Student: The target is a dinitrogenase iron-molybdenum cofactor biosynthesis domain-containing protein from Desulfovibrio, possibly just one domain of it: MKKILIALHGDEVSPRFDQTGEAWIGTIHDGAIMRRRNVVLPQASSEGLCHLAVTEGVDAIVCGGIEDEFYQYLHWKRITVYDNVIGPMEQVAQAYMEGSLAAGAVFTEGEQP

The starting antibody Fv is: VH: QVQLQQPGTDLVKPGASVKLSCKASGYSSTSLMIHWVKQRPGQGLEWIGNIFTSLDITNQNEKFKNKATLTVDKSSSTAYMHLSSLTSEDSAVYYCAIYKSRLLYWGQGTTLTVSS VL: DIVMTQSQKFMSTSVGDRVSVTCKASQNVGYFGAWYQQKPGQSPKALIYSAKNLASGVPDRFTGSGSGTDFTLTISDVQSEDLTEYFCEQNDDGLLTFGGGTKLEIK

Folding the sequences together gives this model.
Amino acid sequence: MKKILIALHGDEVSPRFDQTGEAWIGTIHDGAIMRRRNVVLPQASSEGLCHLAVTEGVDAIVCGGIEDEFYQYLHWKRITVYDNVIGPMEQVAQAYMEGSLAAGAVFTEGEQP
Amino acid sequence: QVQLQQPGTDLVKPGASVKLSCKASGYSSTSLMIHWVKQRPGQGLEWIGNIFTSLDITNQNEKFKNKATLTVDKSSSTAYMHLSSLTSEDSAVYYCAIYKSRLLYWGQGTTLTVSS
Amino acid sequence: DIVMTQSQKFMSTSVGDRVSVTCKASQNVGYFGAWYQQKPGQSPKALIYSAKNLASGVPDRFTGSGSGTDFTLTISDVQSEDLTEYFCEQNDDGLLTFGGGTKLEIK
């Protein structure tokens, strides 16, 4: 099983790690979401988000811009950081499950025929 | 751009303590991550430890846990390494360094001489 | 602790040659290896980060390669200023460790 945290602003990836007040946490097995929940932080802070990621035991975190201190800390805690990601949380979660998510990925809402 | 300023030299007597400084400029006071590295003459680089200033976390090489204490003054963006019970084995160049985008930026180093 | 081993302390080369400096990690560190150059009396200068990426201002005659446990710094068309010391480093676990160094000398 894999656990992922997506830093949120509304229903999209938060553009700034340090201004993130809400996170989506999903537990994934064999390409399906087994559990999902939203967590509201007491305050938007990088320290709080790092603490949440570590205490939840996530394997990966998805965010927008992140300062190097927090990036390196999460990496050293064996958390994969997909930074500079832009787009709706649902598309980002899907890309992660498919193994196609990369740092810097940009998703647009809906494709049209 | 990050710049690290260290005093060039320090001369101390055996048995004393010293507090080495590393002042960061161009680095945001909201986040500062500093490593300390020892290099004795003609020898390689030896990691002493680091401090995550925003997270208030210190990691340290066990070899140095009774020798070095790492602190930071966020208001002046200055990291400190306190070395205690100095001996001639502590005579070395001490570097501070910061990771930024996975690239280390090194200070000039402080040459510490422990001599009577 | 992750031990970084540079098995050759000295290597002889000539200006214009191609030389490779090797480093072995005691466990898999992924792509979290780096290379530093240190001239006498100077602080280390980063050459390669994340195994293969050139640091800003480093000539393209320097190339990094490898991953996991085996890392290589290659200098093509060696210049006289390259005849100095090189260290590998790992930063995968936040407890930095450095190789013992390899000094390139004139043949």
């Amino acid at each position: 099983m894999k656990k992922i945290l997506i830093a949120l602003h509304g229903d999209e990836v938060s553009p700034r790690f340090d201004q993130t007040g809400e996170a989506w946490i999903g537990t994934i097995h064999d390409g399906a979401i087994m559990r999902r929940r939203n967590v509201v932080l007491p305050q938007a802070s990088s320290e709080g988000l790092c603490h949440l990621a570590v205490t939840e035991g996530v394997d990966a975190i998805v965010c927008g811009g992140i300062e190097d201190e927090f990036y390196q800390y999460l990496h050293w805690k064996r958390i994969t950081v997909y930074d500079n990601v832009i787009g709706p949380m649902e598309q980002v979660a899907q890309a992660y499950m498919e193994g196609s998510l990369a740092a810097g990925a940009v998703f647009t809402e809906g494709e049209q025929p | 751009q990050v710049q690290l300023q260290q005093p060039g030299t320090d001369l101390v007597k055996p048995g004393a303590s010293v507090k080495l400084s590393c002042k960061a400029s161009g680095y945001s006071s909201t986040s500062l991550m500093i490593h300390w590295v020892k290099q004795r003459p003609g020898q390689g680089l030896e990691w002493i430890g680091n401090i995550f200033t925003s997270l208030d976390i210190t990691n340290q090489n066990e070899k140095f846990k009774n020798k070095a204490t790492l602190t930071v003054d966020k208001s002046s963006s200055t990291a400190y390494m306190h070395l205690s019970s100095l001996t001639s084995e502590d005579s070395a160049v001490y570097y501070c360094a910061i990771y930024k985008s996975r690239l280390l930026y090194w200070g000039q180093g402080t040459t510490l001489t422990v001599s009577s | 602790d992750i031990v970084m081993t540079q098995s050759q302390k000295f290597m002889s080369t000539s200006v214009g040659d191609r030389v490779s400096v090797t480093c072995k990690a005691s466990q898999n560190v992924g792509y979290f290896g780096a290379w530093y150059q240190q001239k006498p009396g100077q602080s280390p200068k980063a050459l390669i980060y994340s195994a293969k990426n050139l640091a800003s201002g480093v000539p393209d005659r320097f190339t990094g390669s490898g991953s996991g446990t085996d890392f290589t710094l290659t200098i093509s068309d060696v210049q006289s200023e390259d005849l100095t010391e090189y260290f590998c480093e790992q930063n995968d676990d936040g407890l930095l460790t450095f190789g013992g160094g390899t000094k390139l000398e004139i043949k």

Where is the site?

Tutor: It is mostly helical, covering Glu47, Cys50, Asp68 through Tyr73, His75 and Trp76, plus Glu67 in a loop and Asp83 in a strand. Numbering is sequential along each chain; antibody residues are marked VH or VL, and the rest are the target's. All structures and binding changes here are computed, not measured.

Student: The first candidate combines VH F52I with VL F32P/D92N. VH Phe52 packs against Glu69, Tyr73 and Trp76, VL Phe32 rests on His75, and VL Asp92 hydrogen-bonds to His75 and forms a salt bridge with Arg78. Which direction does binding move?

Tutor: Sharply downward, in the prediction, with no reliable pose. Losing aromatic rings and a charge probably costs, but the blame can't be divided.

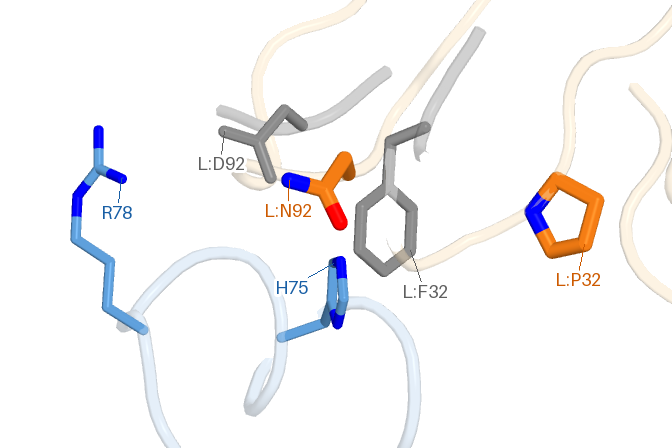
VL D92N and F32P near His75 and Arg78, with old side chains gray, new ones orange and target residues blue. Throughout, dashed lines are the polar contacts of just the one model drawn; a bond that most other predictions lack is treated as absent in the text.

Student: Next is VH T30R/L55W with VL G94W. VH Thr30 has no steady contact, VH Leu55 lies against Glu47, Phe70 and Tyr73, and VL Gly94 grazes Trp76. True or false: this binds less tightly than the parent sequence.

Tutor: True, it is predicted to bind far less tightly. The pose is uncertain, so crowding by these larger side chains is only a guess.

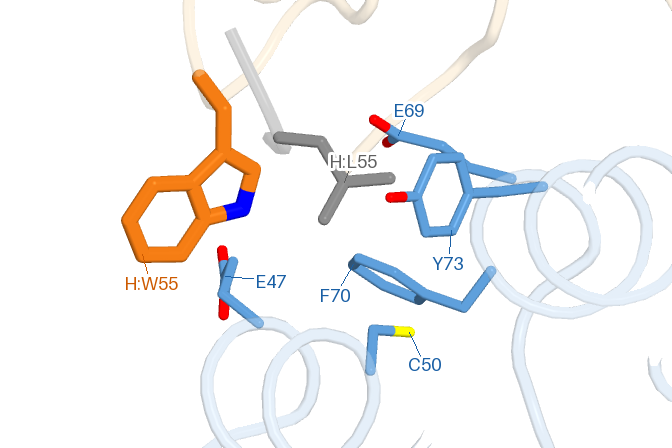
VH L55W laid onto the parent's pose, near Glu47, Cys50, Glu69, Phe70 and Tyr73.

Student: Does VH F52Y alone, changing the ring against Glu69, Tyr73 and Trp76, compromise binding?

Tutor: Yes, it compromises predicted binding, and no dependable pose emerges. The added hydroxyl may lack room or a hydrogen-bonding partner.

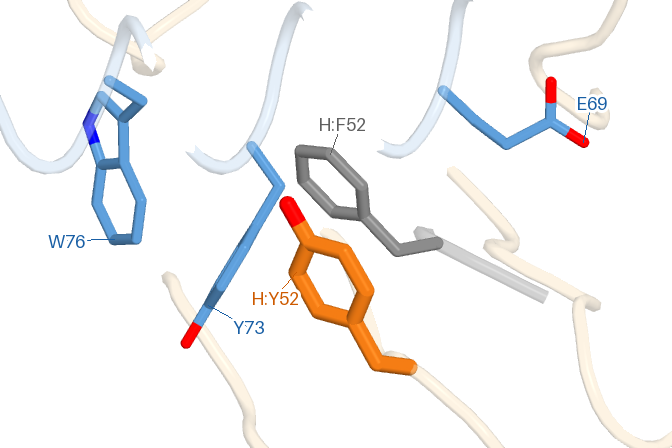
VH F52Y with Glu69, Tyr73 and Trp76.

Student: VH Arg102 lies against Tyr71 and hydrogen-bonds to it. Is binding preserved, improved or reduced following R102G?

Tutor: Reduced, the model says, and the pose is doubtful. Glycine has no side chain to offer Tyr71 and may also loosen CDR-H3.

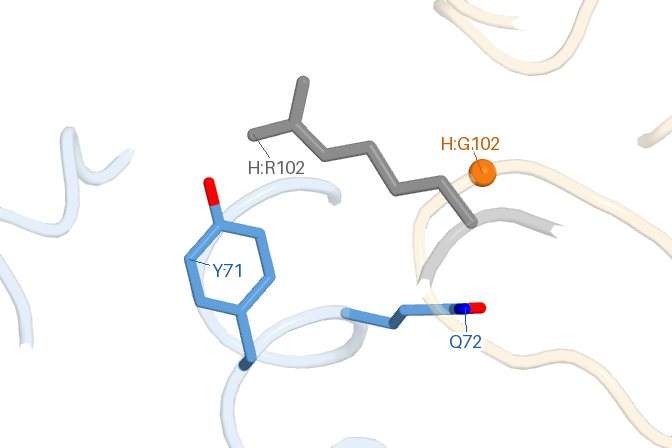
VH R102G laid onto the parent's pose, near Tyr71 and Gln72.

Student: VH Thr53 hydrogen-bonds to Glu69 through backbone. Tell me if T53N compromises binding.

Tutor: No, predicted binding is intact, and the parent stays. The backbone bond survives, presumably because it needs no particular side chain, though VH Arg102 loses its hydrogen bond to Tyr71.

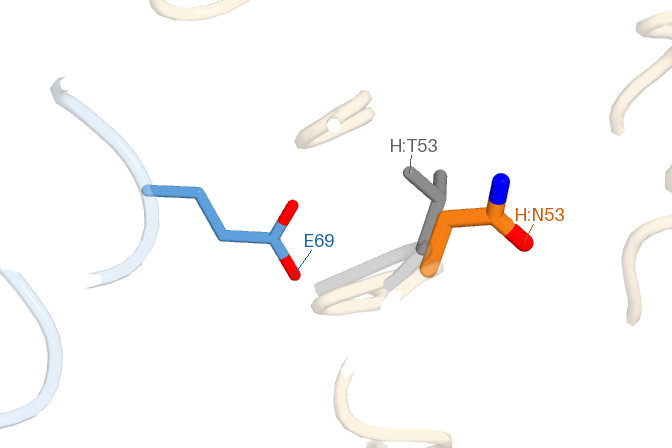
VH T53N with Glu69.

Student: VH His35 only brushes Trp76. True or false: H35Q would favor binding.

Tutor: False; modelled binding is about the same, so it isn't kept. Glutamine makes no steady contact, while VH Met33 picks up Asp68. The light touch on Trp76 seems dispensable.

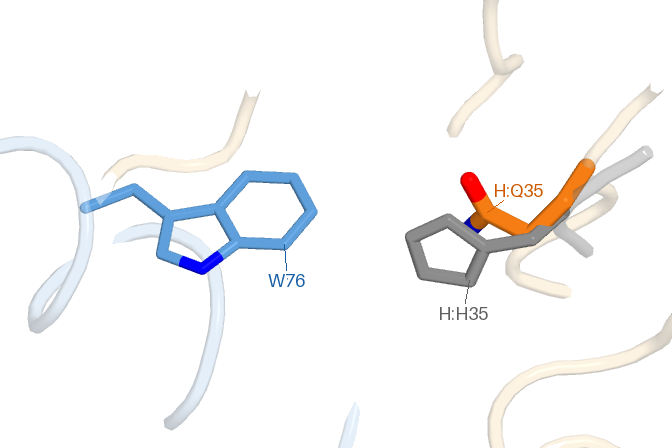
VH H35Q with Trp76.

Student: VH Ser101 has a backbone hydrogen bond to Asp68. Which way does binding move with S101N?

Tutor: Upward, by the prediction, and this becomes the parent sequence. Asparagine keeps the same bond, so the contacts don't explain the gain.

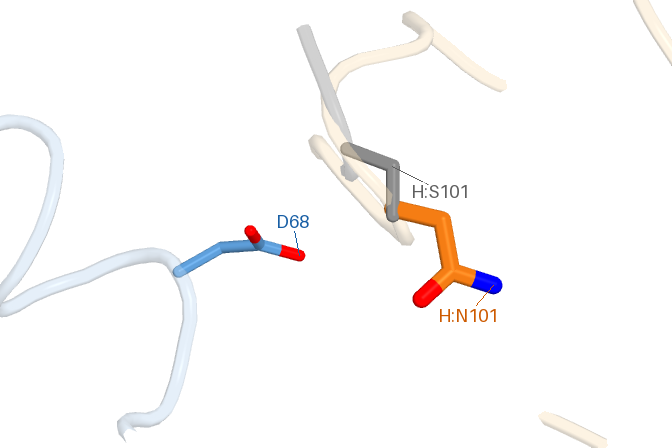
VH S101N with Asp68.

Student: VH Leu55 touches Glu47, Phe70 and Tyr73, with a backbone bond to Glu69. True or false: L55F binds less tightly than the parent.

Tutor: False; it is expected to bind more tightly and is carried forward. Phenylalanine keeps the packing partners and also reaches Cys50. The backbone bond goes, and nearby contacts rearrange, with VH Ile57 leaving Tyr73. A flat ring probably fills this largely nonpolar patch better than leucine.

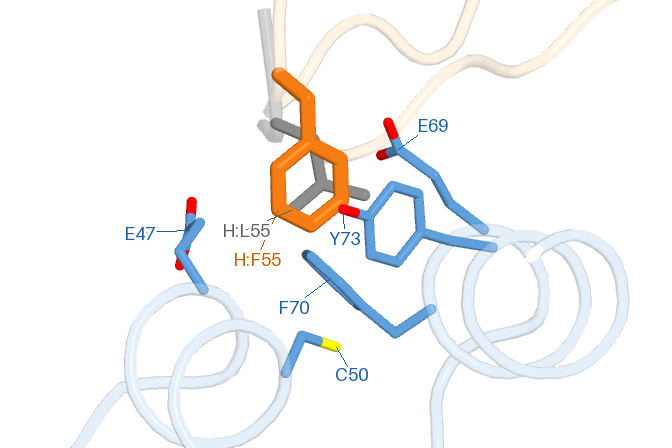
VH L55F with Glu47, Cys50, Glu69, Phe70 and Tyr73.

Student: VH Asn59 sits against Trp76. Does N59T compromise binding?

Tutor: Yes, predicted binding falls. Threonine makes no steady contact and the pose shifts: VH Met33 and VH His35 now meet Trp76, while VH Ser29 and VH Ser31 lose hydrogen bonds to Glu67 and Glu69, respectively. The branched side chain may lack the reach to hold Trp76.

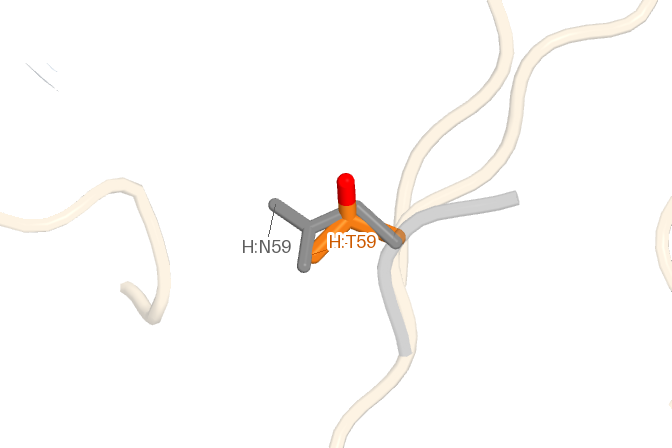
VH N59T, with the old binder laid onto the new pose and no target residue close enough to draw.

Student: VH Ser54 nestles against Glu47 and Phe70, bonding to Glu69 through both backbone and side chain. Is binding preserved, improved or reduced with S54R?

Tutor: Greatly reduced in the model, with no trustworthy pose. Nearby glutamates might seem to invite arginine, but it probably can't fit where serine's small hydroxyl meets Glu69.

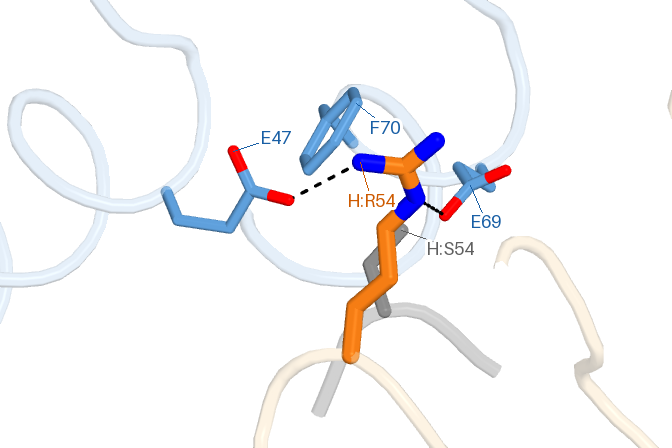
VH S54R with Glu47, Glu69 and Phe70.

Student: VH T53N returns, now in the parent carrying VH L55F/S101N, where VH Thr53 still has its backbone bond to Glu69. Tell me if it compromises binding.

Tutor: Yes, this time predicted binding is compromised. The bond persists, so the contacts give no reason. A substitution that is neutral in one background may not be in another.

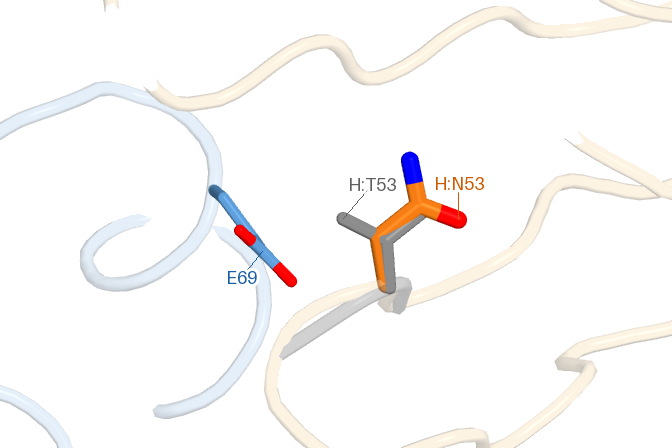
VH T53N in the updated parent, with Glu69.

Student: VH Met33 presses against Glu69 and Gln72. True or false: M33S would favor binding.

Tutor: True, the predicted gain is large, and this is the new parent. Serine still touches Glu69 and now hydrogen-bonds to Gln72. VH His35 also bonds to Gln72 as VL Asn91 lets go of it, and VH Leu32 gains a backbone bond to Glu69. Swapping a long, greasy side chain for a small polar one likely lets CDR-H1 settle against these polar residues.

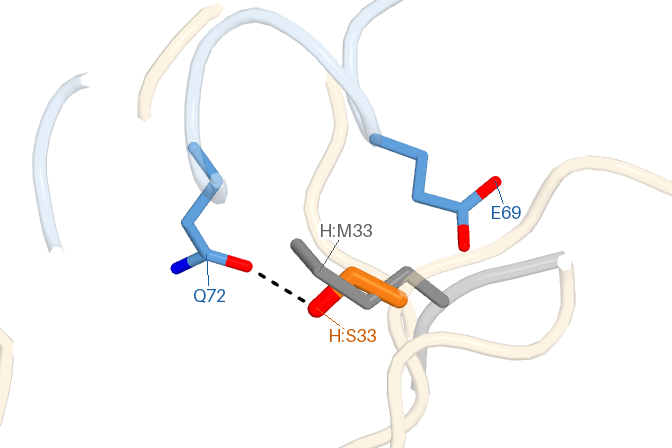
VH M33S with Glu69 and Gln72.

Student: Now VH T53S comes with VL G33V/L96Y. VH Thr53 has its backbone bond to Glu69, and neither VL residue makes steady contact. Which direction does binding move?

Tutor: Upward, as computed, and all three enter the parent sequence. VH Ser53 keeps the bond, VL Val33 makes no steady contact, and VL Tyr96 hydrogen-bonds to Gln72. That new bond is a plausible contributor, but no candidate separates the substitutions.

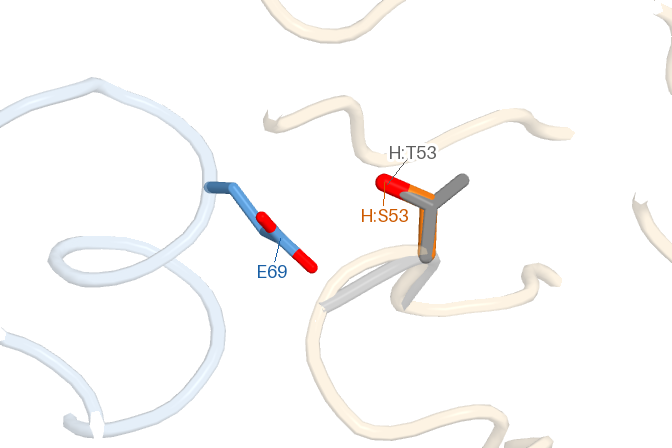
VH T53S with Glu69.

Student: VH Lys100 just skims Asp68. True or false: K100I binds less tightly.

Tutor: False; predicted binding is roughly equal, and lysine stays. Isoleucine skims Asp68 too, which suggests the positive charge contributes little.

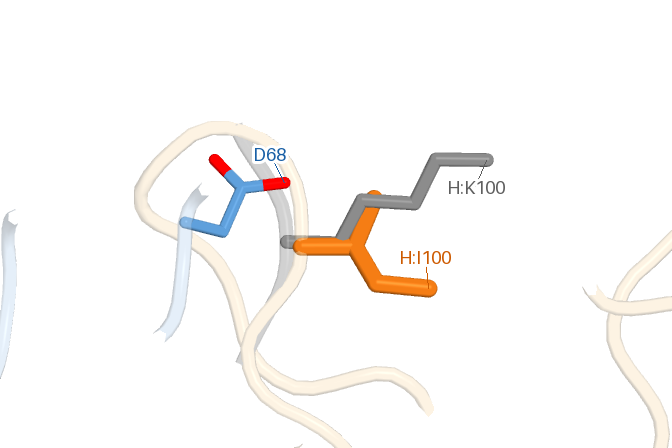
VH K100I with Asp68.

Student: VL Tyr31 has no steady contact with the target. Does Y31N compromise binding?

Tutor: No, it matches the parent in the model and isn't adopted. Asparagine makes no steady contact either, so this position probably lies outside the interface.

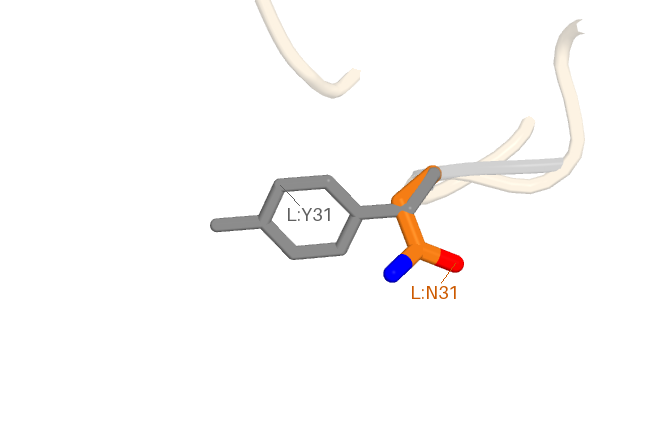
VL Y31N, with no target residue close enough to draw.

Student: Which design is best overall?

Tutor: The one with VH M33S/T53S/L55F/S101N and VL G33V/L96Y. It has a confidently modelled interface and is predicted to bind far better than the start: VH: QVQLQQPGTDLVKPGASVKLSCKASGYSSTSLSIHWVKQRPGQGLEWIGNIFSSFDITNQNEKFKNKATLTVDKSSSTAYMHLSSLTSEDSAVYYCAIYKNRLLYWGQGTTLTVSS VL: DIVMTQSQKFMSTSVGDRVSVTCKASQNVGYFVAWYQQKPGQSPKALIYSAKNLASGVPDRFTGSGSGTDFTLTISDVQSEDLTEYFCEQNDDGLYTFGGGTKLEIK

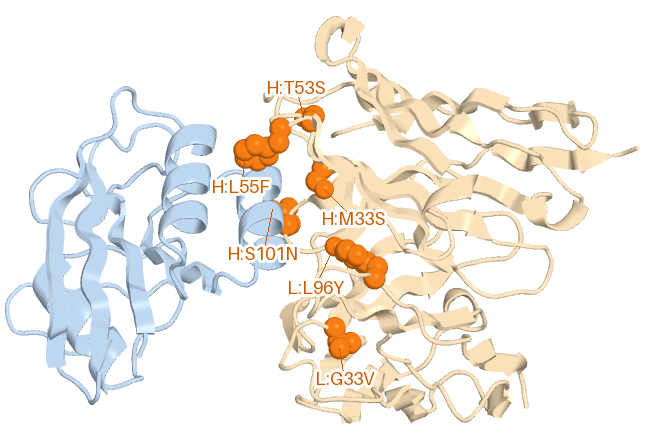
The final complex, target pale blue and binder pale orange, with side chains that differ from the start as orange spheres.

Student: So what does this target want from a binder?

Tutor: The predictions favor phenylalanine at VH 52, against Tyr73 and Trp76, and at VH 55, against Cys50, Phe70 and Tyr73. Beside those rings they favor small polar side chains: serine at VH 54 for Glu69 and at VH 33 for Gln72, which also bonds to VH His35 and VL Tyr96. Around the edge, they favor VH Asn59 on Trp76, VH Asn101 by Asp68, and VH Arg102, which holds Tyr71 and forms a salt bridge with Asp83 in the final model. VL Phe32 and VL Asp92 meet His75, though neither is varied alone.

VH 100 and VL 31 look tolerant. The predictions argue against a hydroxyl on the VH 52 ring, a bulky residue such as arginine at VH 54, asparagine at VH 53 in the improved background, and trimming the side chains that reach Tyr71 and Trp76.